# Mutating a nanobody against a Streptomyces LexA family protein

The target was a LexA family protein from Streptomyces, possibly a single domain of it.

Target sequence: MRMGHPPLPTPRQAAILRCIRETVAQHGQPPTVSEIGAAVGLSSTASVAYHLRKLEDQGILIRTNGQSRAYRIC

Starting nanobody (VHH) sequence: QVQLVESGGGLVQAGGSLRLSCAASGSISDFNITGWYRQAPGKQRELVATIISDGYTYYADSVKGRFTISRDNAKNTVYLQMNSLKPEDTAVYYCRHVDILETGIYIYWGQGTQVTVSS

Co-folded model of the target and the binder:
């Protein structure tokens, strides 16, 4: 059976997931959007939010509240 | 490439138990997420439970206290222990595996296994 879609070219999104995992492991809480941007080299919080939304839409992140530390891996 | 094989589904009376297995083969990343989704007829596929390679677990509210997800690293197999089953748990259960690599995120789905809970 042929694979459906090629793997997504999402190295930025993989880096975001590593940032979230490491922050929760080290500090017990997810990072802010601003902290994610700093960690992955994105200066715009809008750019970070875009990637977080994509990861949420794919079911890889869940948004647990409306505050700055809202995203967890699921 | 990763291939997933689900097993352990079947027919069970309400209040009973089943254990689902999801065996992964191929190149498995150190940072991965494996879990179970289910889809009942006429409904959207919904998250049931997940486990991250570091051991962190997440459960949907509807299954907390009844279902337990676990991992056998030696076998690259993730289990879903389903206790106190209800007719509402009737669905096709799908294993989802997410490999997180430096090059990107790769999502794999199993073929599904039917769980039927009779009243």
């Amino acid at each position: 059976m042929r694979m459906g879609h090629p793997p997504l070219p999402t190295p930025r999104q993989a880096a975001i997931l590593r940032c979230i995992r490491e922050t929760v492991a080290q500090h017990g809480q997810p990072p802010t959007v601003s902290e994610i941007g700093a960690a992955v080299g994105l200066s715009s919080t809008a750019s970070v939010a875009y990637h977080l939304r994509k990861l949420e839409d794919q079911g890889i992140l869940i948004r647990t509240n409306g505050q700055s530390r809202a995203y967890r891996i699921c | 490439q990763v291939q997933l094989v689900e097993s352990g589904g079947g027919l069970v009376q309400a209040g009973g138990s089943l254990r689902l297995s999801c065996a992964a083969s191929g190149s498995i990343s150190d940072f991965n997420i494996t879990g179970w989704y289910r889809q009942a007829p006429g409904k959207q596929r919904e998250l049931v439970a997940t486990i991250i390679s570091d051991g962190y677990t997440y459960y949907a509210d509807s299954v907390k206290g009844r279902f337990t997800i676990s991992r056998d690293n030696a076998k690259n197999t993730v289990y879903l222990q389903m206790n106190s089953l209800k007719p509402e748990d009737t669905a096709v259960y799908y294993c989802r595996h997410v490999d997180i690599l430096e090059t990107g995120i790769y999502i794999y789905w199993g073929q599904g296994t039917q769980v039927t809970v009779s009243s």

The site on the target included a helical face (Gln13, Ala14, Leu17, Arg18, Arg21), a loop carrying Gly59 and Ile60, strand residues Ile62, Arg72 and Ile73, the terminal Cys74 and a proline-rich stretch near the N-terminus. Numbering runs sequentially along each chain and follows no antibody scheme.

A script chose the mutations, applying them each time to the best design so far. All structures and binding effects here were inferred by computation, not observed.

## Thr103 to Lys and Tyr106 to Phe

Changing Thr103 to Lys and Tyr106 to Phe in the binder's CDR3 had a strongly negative predicted effect. Thr103 had only grazed target Thr10 and Pro11, while Tyr106 had rested against target Pro7. The variant could not be placed reliably on the target, leaving it unclear whether the added charge or the missing hydroxyl mattered more.

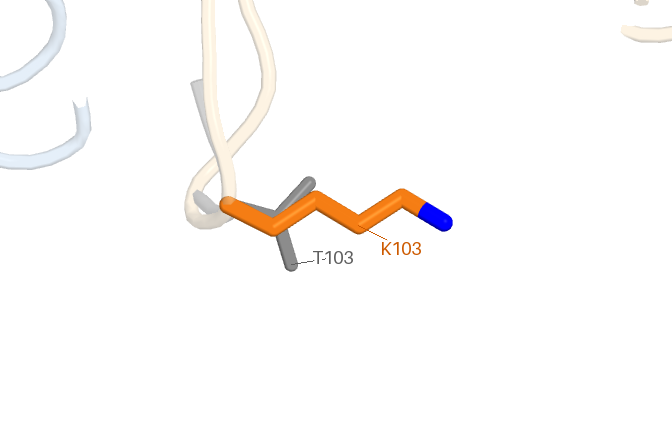
Thr103 to Lys is overlaid on the earlier pose, with the old side chain gray and the new one orange; target residues, blue in close-ups, are too distant to appear. Throughout, dashed lines are the polar contacts of just the one model drawn; the text goes by what most predictions agree on, which may be fewer bonds.

## Arg96 to Leu and Ile105 to Arg

Arg96 to Leu with Ile105 to Arg, both in CDR3, was predicted to be very harmful. Arg96 had hydrogen-bonded to the backbone of target Gly59 and Cys74, and Ile105 had lain against target Gln13, Ala14 and Leu17. No dependable pose emerged. A leucine side chain cannot make those bonds, and arginine brings charge to a largely nonpolar patch, so either could have been responsible.

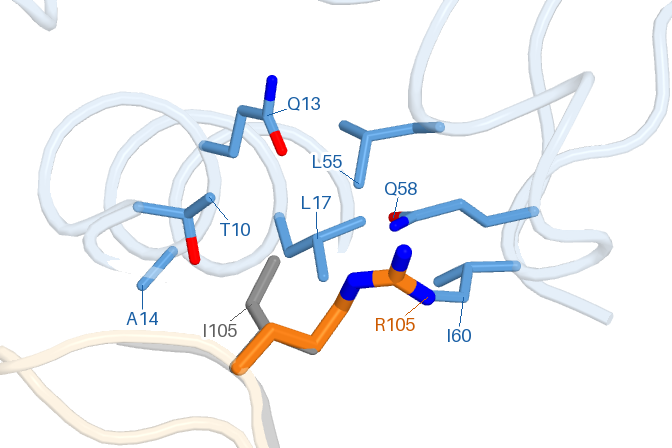
Ile105 to Arg is overlaid on the earlier pose, near target Gln13, Ala14, Leu17 and Gln58.

## Phe31 to Asp

The predicted effect of Phe31 to Asp, in CDR1, was sharply negative. The ring had covered target Leu17, Arg18 and Arg21, and without it the binder's position became uncertain. An acid might seem suited to the arginines, but their long side chains also offer surface for an aromatic ring, which was probably worth more here.

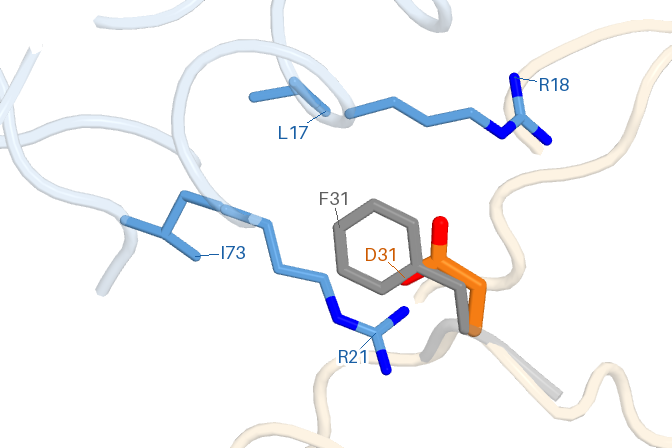
Phe31 to Asp is superimposed on the earlier pose beside target Leu17, Arg18, Arg21 and Ile73.

## Gly104 to Gln

Gly104 to Gln in CDR3 was predicted to do substantial harm. The glycine had brushed target Leu8, Thr10, Pro11 and Ala14, and the variant had no trustworthy placement. Glutamine may have crowded the start of the target helix, or the binder loop may have needed glycine's backbone freedom.

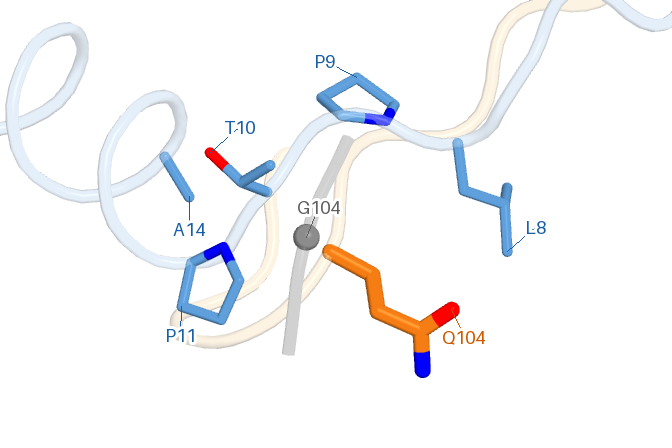
Gly104 to Gln is shown with target Leu8, Pro9, Thr10, Pro11 and Ala14.

## Phe31 to Gln and Ile105 to Asn

Together, Phe31 to Gln and Ile105 to Asn had a large negative predicted effect. Both original binder side chains had leaned on the target helix around Leu17. Amides are costly to bury without hydrogen-bond partners, which may explain why no convincing complex was modelled.

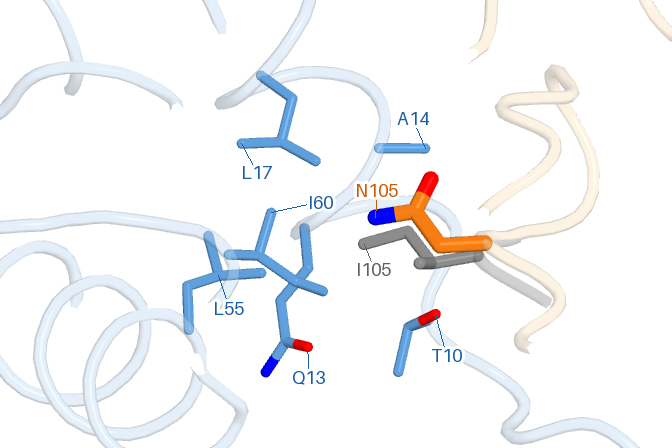
Ile105 to Asn is laid onto the earlier pose among target Gln13, Ala14, Leu17 and Ile60.

## Ile52 to Leu and Ile105 to His

The variant carrying Ile52 to Leu and Ile105 to His was predicted to be much the worse for them. Ile52, in CDR2, had contacted target Ile73, and binder Ile105 had met the helix. Leucine altered the branching at one position and histidine added a polar ring at the other, but the pose was unresolved and their effects could not be separated.

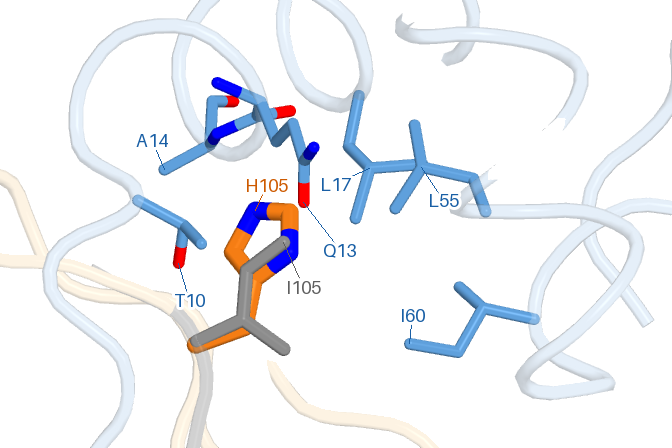
Ile105 to His is overlaid on the earlier pose, facing target Gln13, Ala14 and Leu17.

## Phe31 to Leu and Ile105 to Tyr

For Phe31 to Leu with Ile105 to Tyr, the predicted effect was strongly negative. Both helix-facing binder positions kept considerable nonpolar surface, yet no reliable arrangement was found. Shape may therefore have mattered too: leucine lacks a flat ring, and tyrosine is much bulkier than isoleucine.

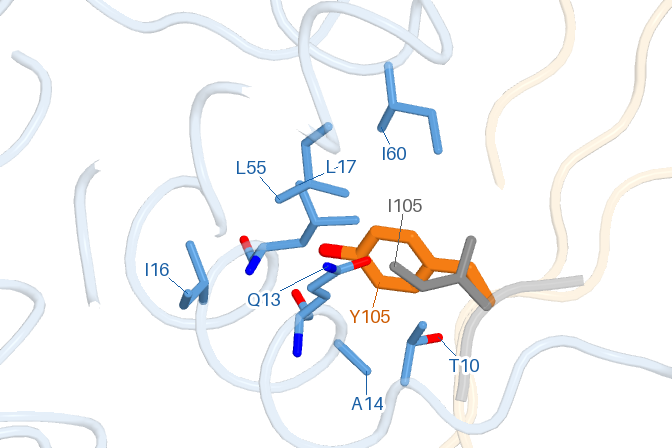
Ile105 to Tyr is superimposed on the earlier pose near target Gln13, Ile16, Leu17 and Leu55.

## Ile105 to Ser

On its own, Ile105 to Ser was predicted to be highly harmful. Small, polar serine could hardly replace isoleucine's coverage of target Gln13, Ala14 and Leu17, and the binder could not be positioned with confidence. This variant isolated position 105, suggesting that its nonpolar bulk helped anchor CDR3.

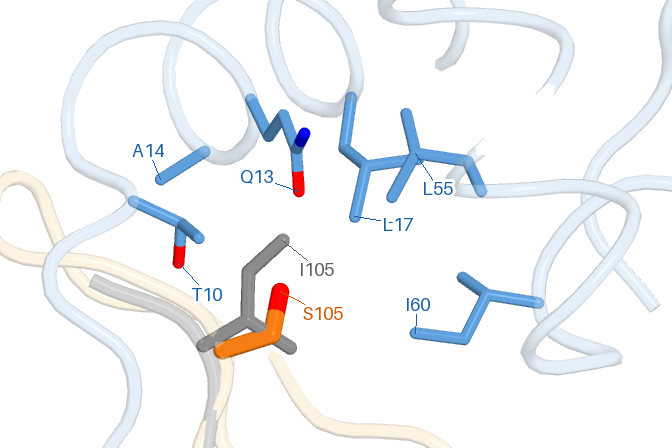
Ile105 to Ser is laid onto the earlier pose with target Gln13, Ala14, Leu17 and Ile60.

## Tyr58 to Ile

Tyr58 to Ile, in CDR2, was predicted to be harmless but brought no clear gain. Tyrosine had touched target Ile62 and Cys74. Isoleucine reached only Cys74, with which binder framework residue Leu47 lost contact. The aromatic ring thus appeared dispensable, although the starting sequence remained the best design so far.

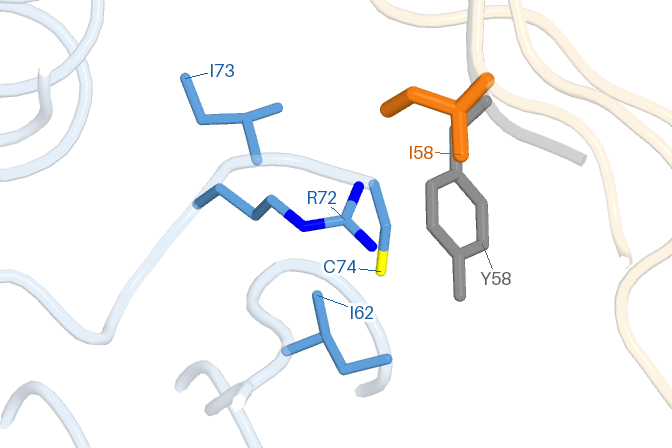
Tyr58 to Ile is shown beside target Ile62, Arg72, Ile73 and Cys74.

## Phe31 to Val and Ile105 to Ala

Shrinking Phe31 to Val and Ile105 to Ala gave a heavily negative predicted effect. Both binder replacements were nonpolar, but they were probably too short to fill the space around target Leu17. No credible pose was available to check this.

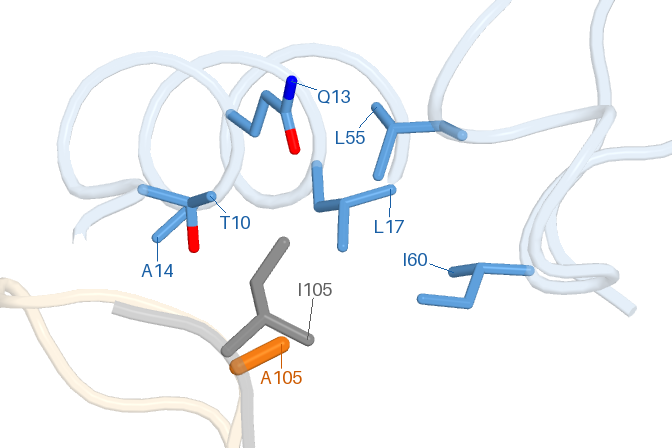
Ile105 to Ala is overlaid on the earlier pose next to target Gln13, Ala14 and Leu17.

## Tyr58 to Val and Val98 to Ile

Tyr58 to Val combined with Val98 to Ile was predicted to be helpful, and both were carried forward. Binder Val58 kept the contact with target Cys74 but not Ile62, and binder Leu47 came away from Cys74. In CDR3, Val98 had scarcely reached target Ile60, whereas isoleucine, one carbon larger, settled against it. That closer nonpolar fit was a plausible source of the gain, though neither mutation was tested alone.

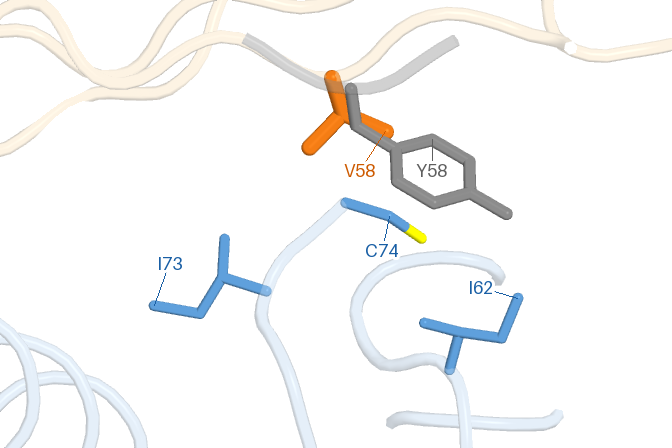
Tyr58 to Val is shown with target Ile62, Ile73 and Cys74.

## Phe31 to Trp

Enlarging Phe31 to Trp was predicted to be very harmful. Tryptophan stayed against target Arg18 and Arg21 but lost Leu17. Hydrogen bonds from binder Tyr37 to target Gly59 and from the binder's Ile105 backbone to target Thr10 disappeared, as did binder Val58's contact with Cys74. Binder Tyr56, Ile107 and Tyr108 gained contacts with target Val24, Ile60 and Gly4, respectively, suggesting that the larger ring shifted the nanobody into a poorer fit.

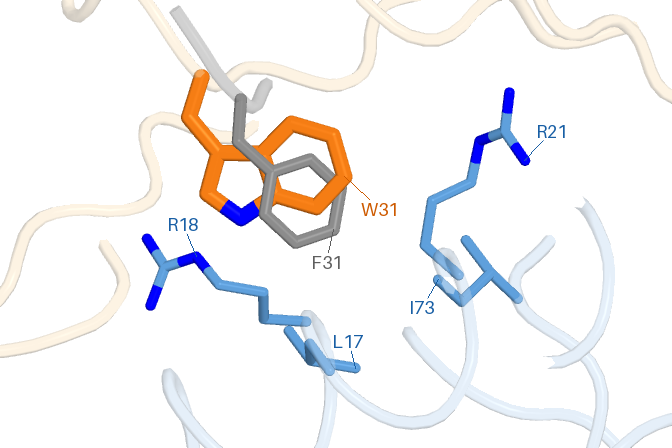
Phe31 to Trp is shown among target Leu17, Arg18, Arg21 and Ile73.

## Ser53 to Gly

Ser53 to Gly in CDR2 had a large negative predicted effect. Serine had made only glancing contact with target Arg21, too little to explain why the variant lacked a reliable pose. Glycine may have loosened the loop.

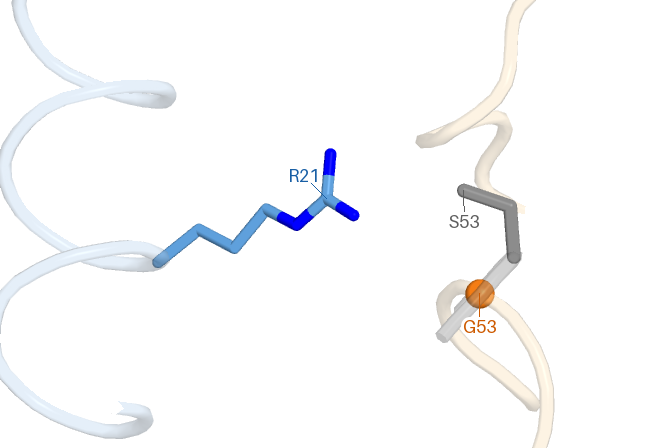
Ser53 to Gly is superimposed on the earlier pose near target Arg21.

## Arg96 to Phe

Replacing Arg96 with Phe was predicted to be severely harmful. The binder's arginine had bonded to the backbone of target Gly59 and Cys74, and the variant's placement was uncertain. A phenyl ring has no hydrogen-bond donors, so this single mutation pointed to a need for polar contact with the target backbone.

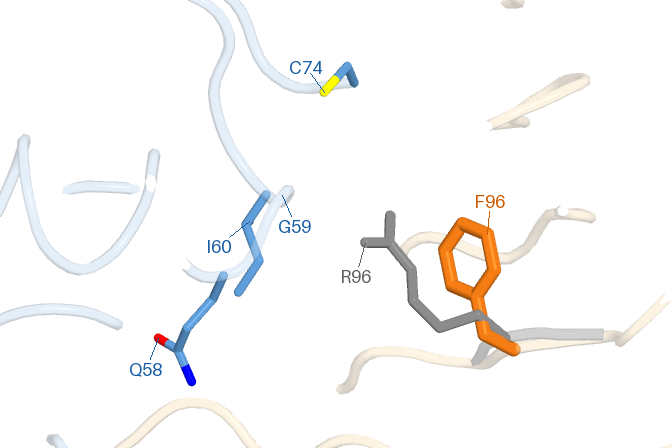
Arg96 to Phe is laid onto the earlier pose beside target Gln58, Gly59, Ile60 and Cys74.

## Ile52 to Asn

The predicted effect of Ile52 to Asn was positive, making this variant the best design so far. Isoleucine had simply rested on target Ile73, whereas asparagine hydrogen-bonded to that residue's backbone and lay against Cys74. An exposed strand backbone is a natural partner for a short amide.

Binder CDR1 also gained contacts: the Asp30 backbone bonded to target Arg21, Phe31 reached target Ile73, and Ile33 met target Ile60. Together these apparently outweighed the lost bonds from binder Tyr37 to target Gly59 and from binder Arg96 to target Cys74.

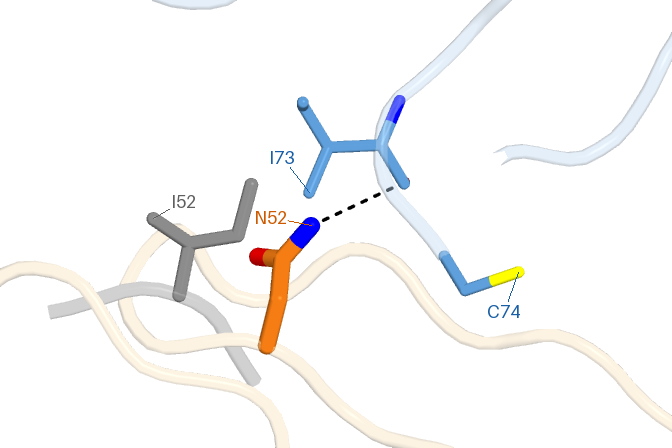
Ile52 to Asn is shown with target Ile73 and Cys74.

## Val58 to Leu and Arg96 to Ala

Val58 to Leu plus Arg96 to Ala was predicted to be very harmful. In the best design so far, binder Val58 touched target Ile62 and Cys74, but leucine kept only Ile62. Arg96 had bonded to the backbone of target Gln58 and Gly59, while alanine made no lasting contact. Binder Asn52 also lost its bond to target Ile73, and binder Tyr106 left target Pro9. Removing arginine was a likely cause, given Arg96 to Phe, but leucine may have contributed.

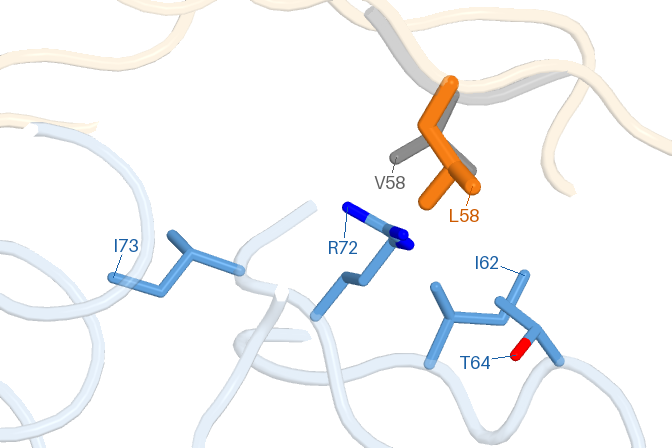
Val58 to Leu is shown with the old binder laid onto the new pose, near target Ile62, Thr64, Arg72 and Ile73.

## Asn52 to His

With Asn52 to His, the predicted effect was strongly negative. Histidine touched target Ile73 but lacked asparagine's backbone bond and its contact with Cys74. Binder Asp30, Phe31 and Ile33 also lost the contacts gained with asparagine. Polarity alone seemed insufficient, perhaps because the ring could not reproduce the amide's geometry.

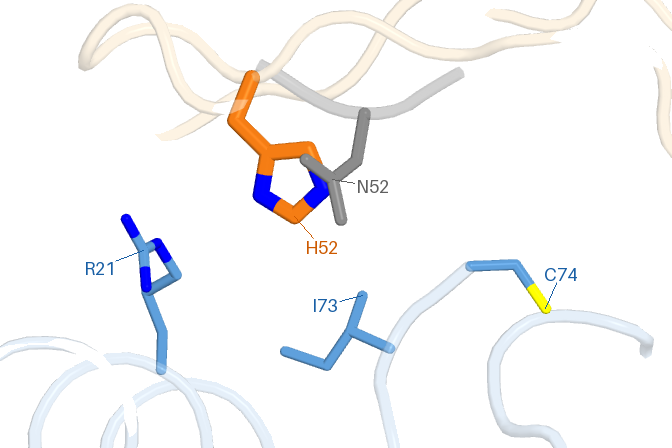
Asn52 to His is shown beside target Arg21, Ile73 and Cys74.

## Phe31 to Asp and Ile33 to Ser

The CDR1 pair Phe31 to Asp and Ile33 to Ser was predicted to be highly harmful. Asp31 formed a salt bridge with target Arg21 but gave up Leu17, Arg18 and Ile73. Ser33 bonded to the backbone of target Cys74, replacing isoleucine's packing against Ile60, Ile73 and Cys74.

Binder Arg96 regained its bond to Cys74 and binder Ile107 met Ile60, but the binder lost Asn52's contact with Cys74, along with Asp30's backbone bond and Asp54's salt bridge to Arg21. One salt bridge had thus replaced another, and the new polar contacts probably could not repay the lost nonpolar surface.

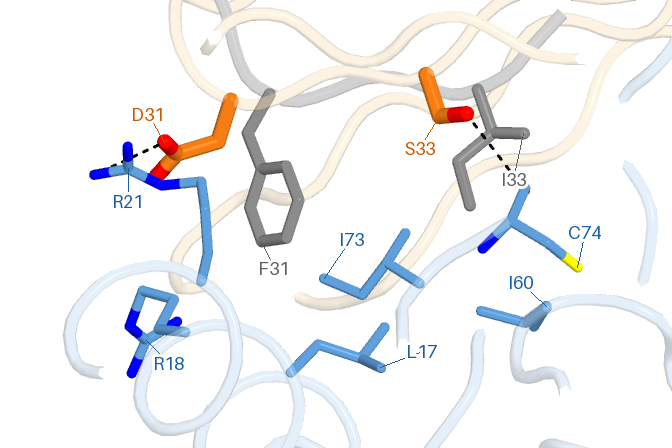
Phe31 to Asp and Ile33 to Ser are shown with target Leu17, Arg18, Arg21, Ile60, Ile73 and Cys74.

## The design with Ile52 to Asn, Tyr58 to Val and Val98 to Ile

The best design overall carried Ile52 to Asn, Tyr58 to Val and Val98 to Ile. Relative to the start, their predicted effect was strongly positive, and the interface was modelled with confidence.

Final sequence: QVQLVESGGGLVQAGGSLRLSCAASGSISDFNITGWYRQAPGKQRELVATINSDGYTVYADSVKGRFTISRDNAKNTVYLQMNSLKPEDTAVYYCRHIDILETGIYIYWGQGTQVTVSS

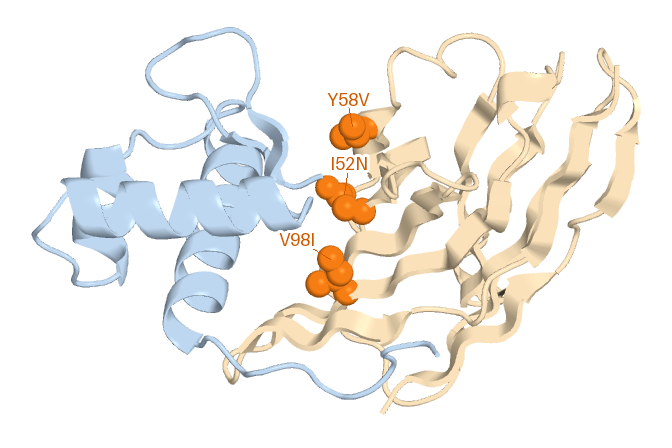
The final complex is shown with the target pale blue, the binder pale orange and the side chains that differ from the start as orange spheres.

## What this target wants from a binder

Against the target helix around Leu17, the predictions favored closely fitting nonpolar side chains: phenylalanine at binder position 31 and isoleucine at 105, alongside the unmutated Ile100. Binder Ile33 and Ile98 extended this surface over target Ile60. At binder position 58, a compact branched residue such as valine sufficed.

Where the target exposed its backbone, the predictions favored specific hydrogen-bonding side chains: binder Arg96 for target Gln58 and Gly59, and binder Asn52 for target Ile73. The modelled interface also paired binder Asp54 with target Arg21, binder Tyr56 with target Arg72 and Cys74, and binder Tyr106 with the target's N-terminal prolines, though none of these was tested alone.

In the binder, the predictions argued against an acid or a larger ring at 31, a small polar residue at 105, histidine at 52 and loss of arginine at 96. They also favored keeping Ser53 and Gly104, where light contact with the target did not mean freedom to mutate.